# A minibinder against a Bacillaceae helix-turn-helix domain, round by round

A phenylalanine just beyond the target's last helix stood out at this site, a large greasy ring next to a cluster of lysines. The target was a helix-turn-helix conjugative transposon-like domain-containing protein from Bacillaceae, and the binder had 84 residues. Every structure and every effect on binding described here was calculated, and none was measured.

Target: MNDYPLLPYSVILMAVQGDSQAMDKVVNHYKGYIISLAKRKIVDENGNTALIVDDEWKRRIELKLIKAVIKFKFH

Starting binder: SRPSRRIRLFLARVKELGPNGEEIRRSVPVRFLAELVRSGRISADDLRRQAERAAEEAEEHGSDEAAEKALILLYAAELAEESQ

Computed backbone of the complex, before any changes:
Amino acid sequence: MNDYPLLPYSVILMAVQGDSQAMDKVVNHYKGYIISLAKRKIVDENGNTALIVDDEWKRRIELKLIKAVIKFKFH
Amino acid sequence: SRPSRRIRLFLARVKELGPNGEEIRRSVPVRFLAELVRSGRISADDLRRQAERAAEEAEEHGSDEAAEKALILLYAAELAEESQ
Repeated sequence: MNDYPLLPYSVILMAVQGDSQAMDKVVNHYKGYIISLAKRKIVDENGNTALIVDDEWKRRIELKLIKAVIKFKFH
Repeated sequence: SRPSRRIRLFLARVKELGPNGEEIRRSVPVRFLAELVRSGRISADDLRRQAERAAEEAEEHGSDEAAEKALILLYAAELAEESQ
């Protein structure tokens, strides 16, 4: 299992308080994982399967993360 | 420790609703909250207490959003406590 460096506590706290730059850092921390979840299987014109990144799905996943961060209250 | 009766009934109902549980278990919110637990920012017990409140809301109001929240919280607590 890969161990990511953890998000600094200060970044998490600022993102919870609504700081947009801190939130960008949180989203970027999970960027590879978000992309992996946003891949969709399609069938090409030759009947072969391929994986593409669905941008709308990626945005929905990002919004779910942002909502989870905003709804989380340390108090 | 054993989850409450409310949580057990909720989990049984979710399993009957289909495969969405595994998708939620792997979701980014679950991973985010599990990392907060592992870093010591929150406890798994805090997540379970919040999950019981969300499950209660889901049962009382028929809310899919509250049901998803309860699953996210329960799976995050579980993921944080799994062996690595």

At the start, the binder's L33, L36 and I42 lay against that phenylalanine, F72. Binder V28 and F32, in helix 3, covered a hydrophobic patch around the target's Y30 and L65. From helix 5, E65 and E68 formed salt bridges with the target's K71 and K64, respectively. Each round was compared with the reference, the best design up to then.

## Round 1

Swapping E to D at position 68 left predicted affinity far lower. The glutamate had paired with the target's K64, and the variant could not be placed reliably. Aspartate keeps the charge but is one methylene shorter, so it may have fallen short of the lysine.

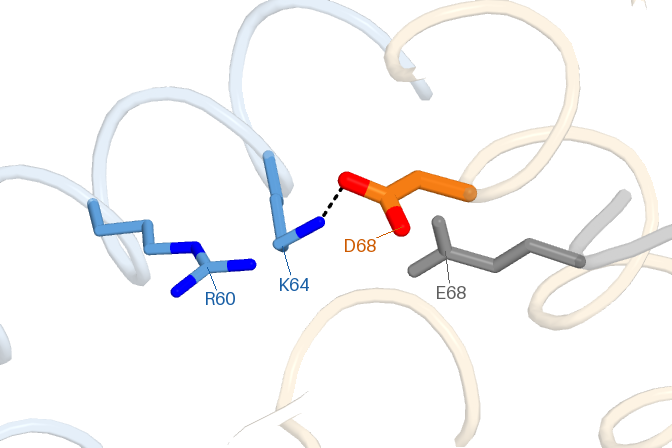
The E to D swap at position 68 near target R60 and K64, with the old side chain gray, the new one orange and target residues blue. Each close-up shows one of several predicted models, with close polar atoms joined by dashes; a bond that most other predictions lack is treated as absent in the text.

## Round 2

With E to K at position 65, predicted affinity was lower. A positive charge replaced the partner of the target's K71, plausibly turning attraction into repulsion, though the model settled on no clear binding mode.

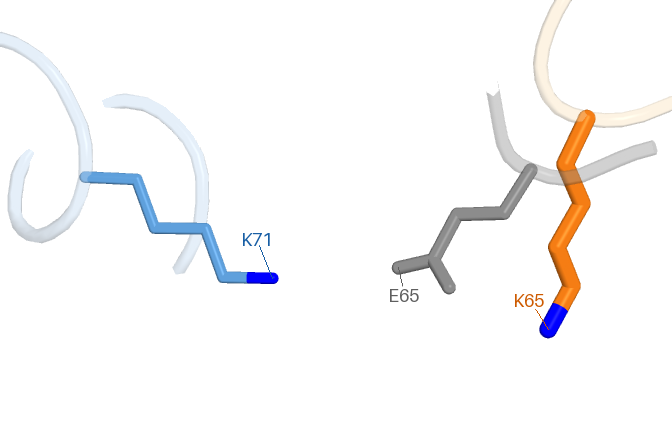
The E to K swap at position 65, with target K71.

## Round 3

This round combined V to M at position 28, F to I at 32, R to M at 41 and Q to F at 84, and predicted affinity fell. V28 and F32 had covered the target's Y30 and L65, R41 had rested on its Y9, and Q84 had no lasting partner. Reshaping the hydrophobic center may have spoiled the fit, but the complex was uncertain and no single swap could be blamed.

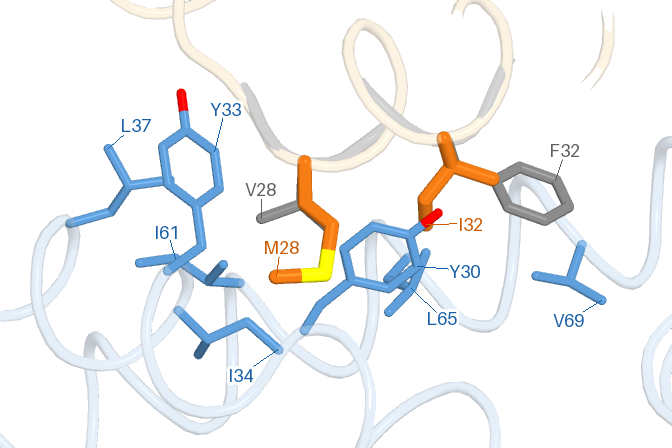
V to M at 28 and F to I at 32, overlaid on the earlier pose near target Y30, Y33, I34 and L65.

## Round 4

L to T at position 33, R to W at 41, E to R at 68 and Q to E at 84 together gave lower predicted affinity. Threonine offered the target's F72 less nonpolar surface than leucine had, and arginine reversed the charge facing its K64. Either could have hurt, but they came bundled and the binder's placement was unresolved.

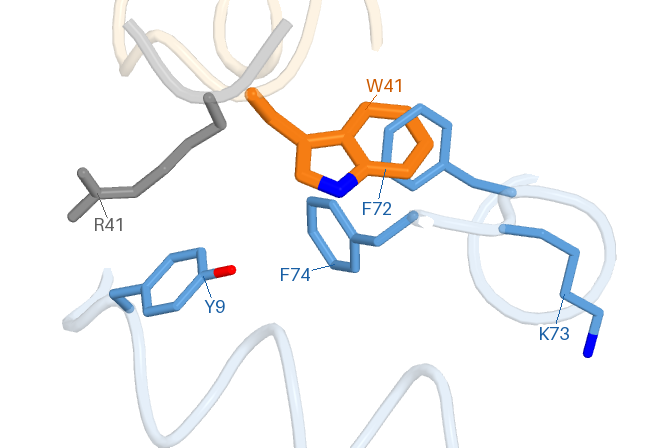
R to W at position 41, overlaid on the earlier pose near target Y9, F72, K73 and F74.

## Round 5

After E to L at position 23, predicted affinity was lower. This helix 2 glutamate had only grazed the target's W57, and the leucine variant yielded no trustworthy complex. So faint a contact did not explain the loss.

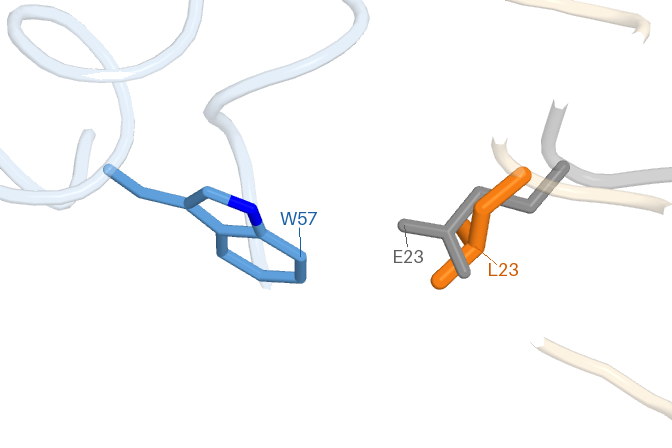
The E to L swap at position 23, with target W57.

## Round 6

P to L at position 29, R to Y at 31, E to V at 35 and E to W at 65 made predicted affinity far lower. P29 had touched the target's K64 and A68, and R31 its Y30 and Y33. Valine could not keep E35's hydrogen bond to Y30, nor tryptophan the salt bridge to K71. Those losses may have mattered, but the binding mode was unclear and the swaps inseparable.

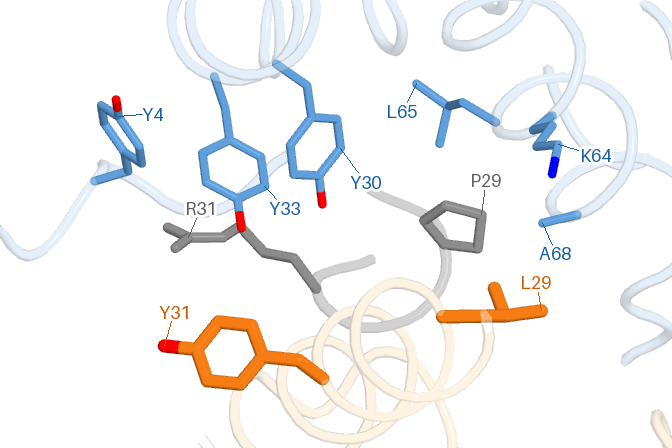
R to Y at 31 and P to L at 29, overlaid on the earlier pose near target Y30, Y33, K64 and A68.

## Round 7

For K to D at position 69, predicted affinity was far higher. The helix 5 lysine had made no persistent contact, whereas aspartate formed a salt bridge with the target's K71 and lay against K71 and F72. An acid probably suited this basic edge much better than another base.

Elsewhere, binder V28, F32 and Q50 reached the target's I61, F74 and K73, respectively, while L36 and I42 left F72. This variant became the reference.

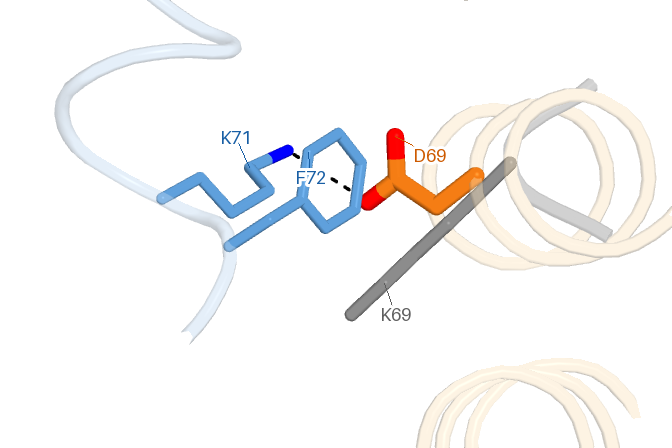
The K to D swap at position 69, with target K71 and F72.

## Round 8

Changing L to F at position 33 raised predicted affinity. In the reference, leucine had touched the target's F72 and F74, while the new ring lay against A68 and F72. Binder I42, L47 and Q50 also closed on F72, although D69 kept only its salt bridge. Better enclosure of the target's ring was a likely reason for the gain, and F33 was carried forward with D69.

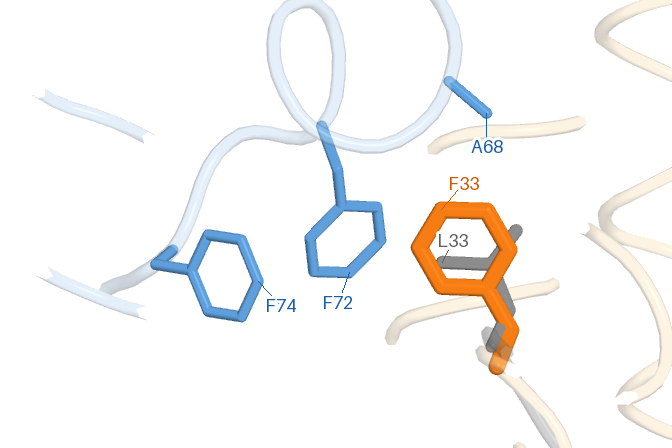
The L to F swap at position 33, with target A68, F72 and F74.

## Round 9

On going from F to W at position 33, predicted affinity was far lower. Tryptophan still met the target's F72 but lost A68. Binder L36 also left F74, L47 left F72, and Q50 lost its hydrogen bond to the target's K73 backbone. The space apparently suited phenylalanine better than leucine, but was too tight for an indole.

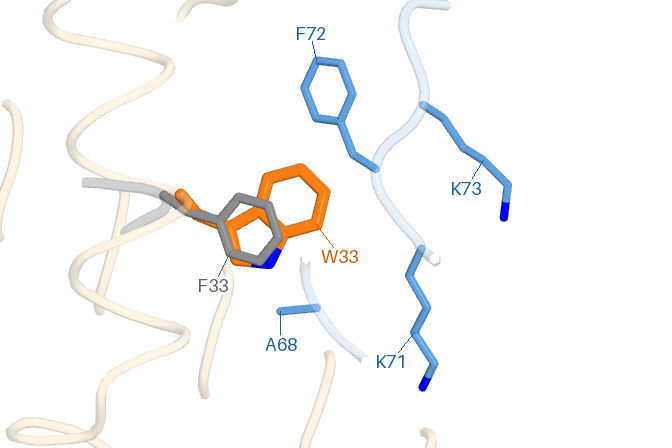
The F to W swap at position 33, with target A68, K71, F72 and K73.

## Round 10

N to R at position 20 left predicted affinity essentially unchanged. Neither side chain in this binder loop engaged the target consistently, and the reference kept its asparagine.

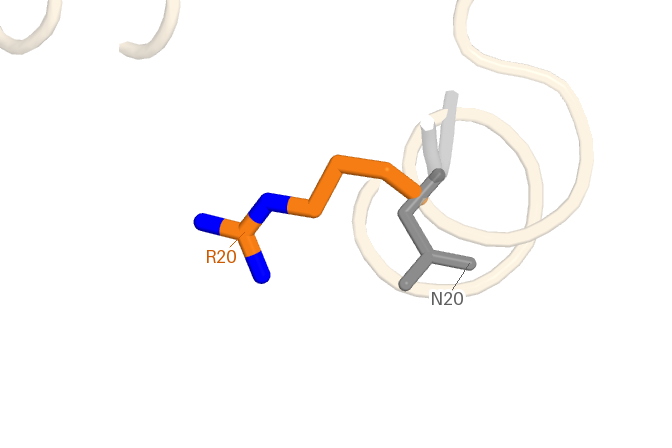
The N to R swap at position 20, with no target residue close enough to draw.

## Round 11

With P to I at position 29, predicted affinity dropped. Both residues touched the target's K64, L65 and A68, and small shifts elsewhere, including binder F32 leaving target I12, gave no clear explanation. Proline's rigid backbone may have helped shape the start of helix 3.

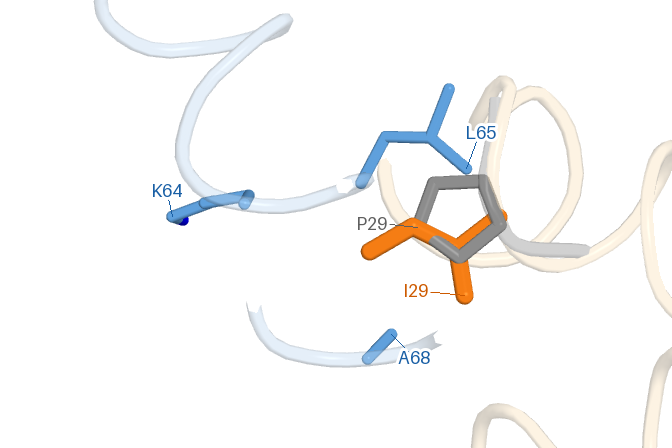
The P to I swap at position 29, with target K64, L65 and A68.

## Round 12

Predicted affinity after R to H at position 49 was about the same. This helix 4 position had no regular target partner before or after, and the swap was not kept.

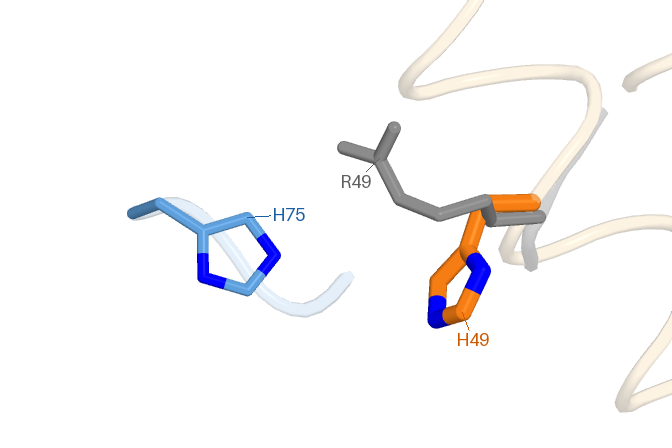
The R to H swap at position 49, with target H75.

## Round 13

Replacing Q with E at position 50 sent predicted affinity far lower. Glutamine had rested against the target's F72 and K73 and hydrogen-bonded to the K73 backbone. Glutamate merely brushed K73, and binder L36 and L47 lost their holds on F74 and F72. A carboxylate cannot donate a hydrogen bond and is costly to bury, which may have outweighed any pull toward the lysine.

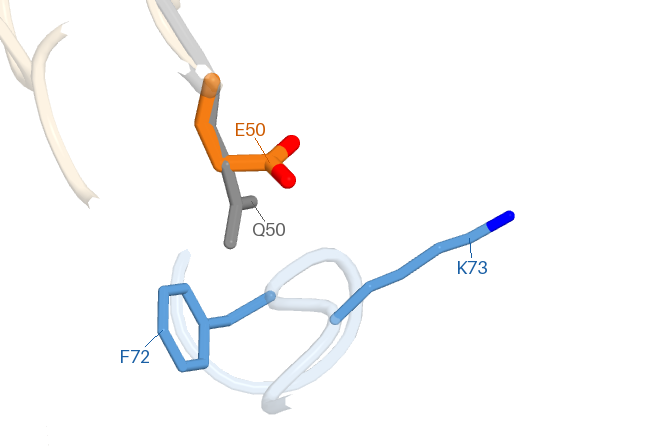
The Q to E swap at position 50, with target F72 and K73.

## Round 14

The swap of L to I at position 47 made no real difference to predicted affinity. Both isomers touched the target's F72, suggesting that branching mattered little here. Leucine stayed.

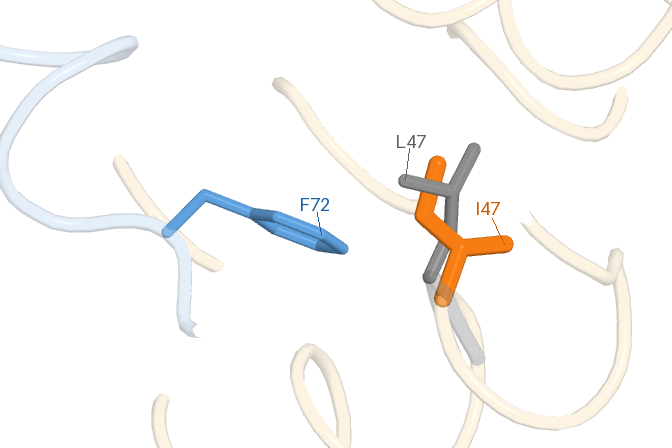
The L to I swap at position 47, with target F72.

## Round 15

S to I at position 27 gave far lower predicted affinity. Serine, in the loop before helix 3, had skimmed the target's Y33 and L37, and isoleucine pressed against both. Further contacts appeared, including binder P19 with target W57, so the contacts did not account for the fall. A bulky, β-branched residue may have strained the loop.

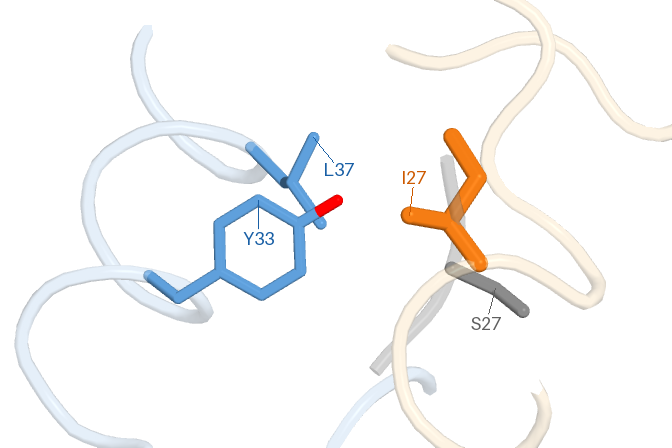
The S to I swap at position 27, with target Y33 and L37.

## Round 16

With E to D at position 35, S to G at 39, Q to H at 50 and L to Y at 73, predicted affinity was higher. D35 kept the hydrogen bond to the target's Y30 and now lay against L6 rather than the Y30 ring. G39, like serine, scarcely reached L6. H50 preserved the F72 contact and the hydrogen bond to the target's K73 backbone, and binder Y73 met F72 as leucine had.

Binder R38 gained contact with L6 and a hydrogen bond to the target's Y4 backbone, and L36 regained I12, while L47 left F72. A better grip on the target's N-terminal segment may have helped, but no swap could be credited alone. All four were kept.

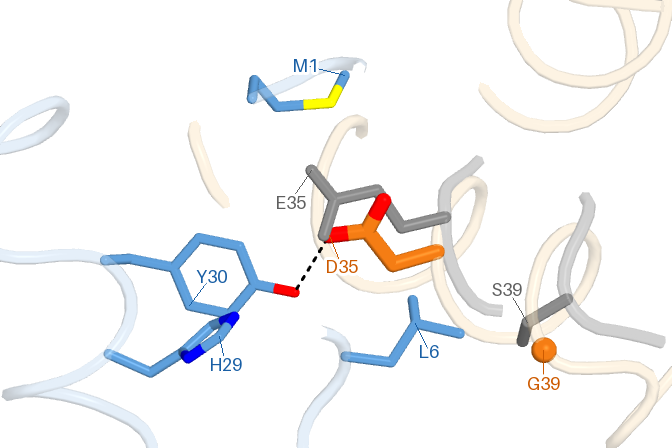
E to D at 35 and S to G at 39, with target M1, L6, H29 and Y30.

## The resulting design

The round 16 variant was the best overall, with a confidently modelled interface and far higher predicted affinity than the start. Its new residues were F33, D35, G39, H50, D69 and Y73.

Final binder: SRPSRRIRLFLARVKELGPNGEEIRRSVPVRFFADLVRGGRISADDLRRHAERAAEEAEEHGSDEAAEDALIYLYAAELAEESQ

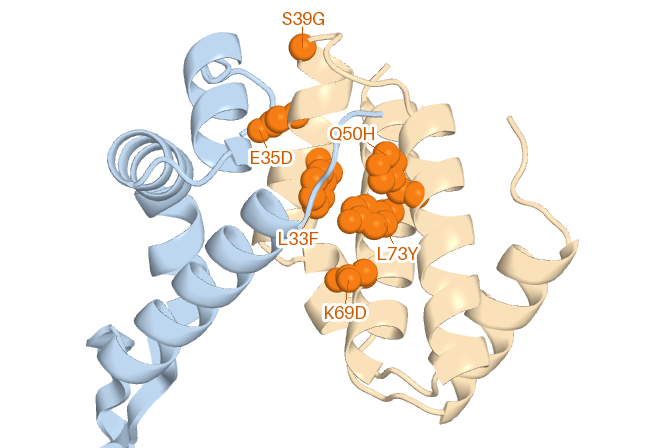
The final complex, with the target pale blue, the binder pale orange and side chains that differ from the start as orange spheres.

## What this target wants

The predictions favored enclosing the target's F72 with binder F33, I42, H50 and Y73. Position 33 did best with phenylalanine, and position 50 with a side chain able to donate a hydrogen bond, glutamine or histidine. Along helix 5 they favored acids, with E65 facing the target's K67 and K71, E68 facing K64, and D69 facing K71.

Hydrophobic V28 and F32 covered the patch around the target's Y30 and L65, while D35 and R38 supplied hydrogen bonds to its Y30 and the Y4 backbone, though none of these was tested alone. The predictions argued against lysine at binder positions 65 and 69, a shorter acid at 68, tryptophan at 33, glutamate at 50, leucine at 23, and isoleucine in place of S27 or P29.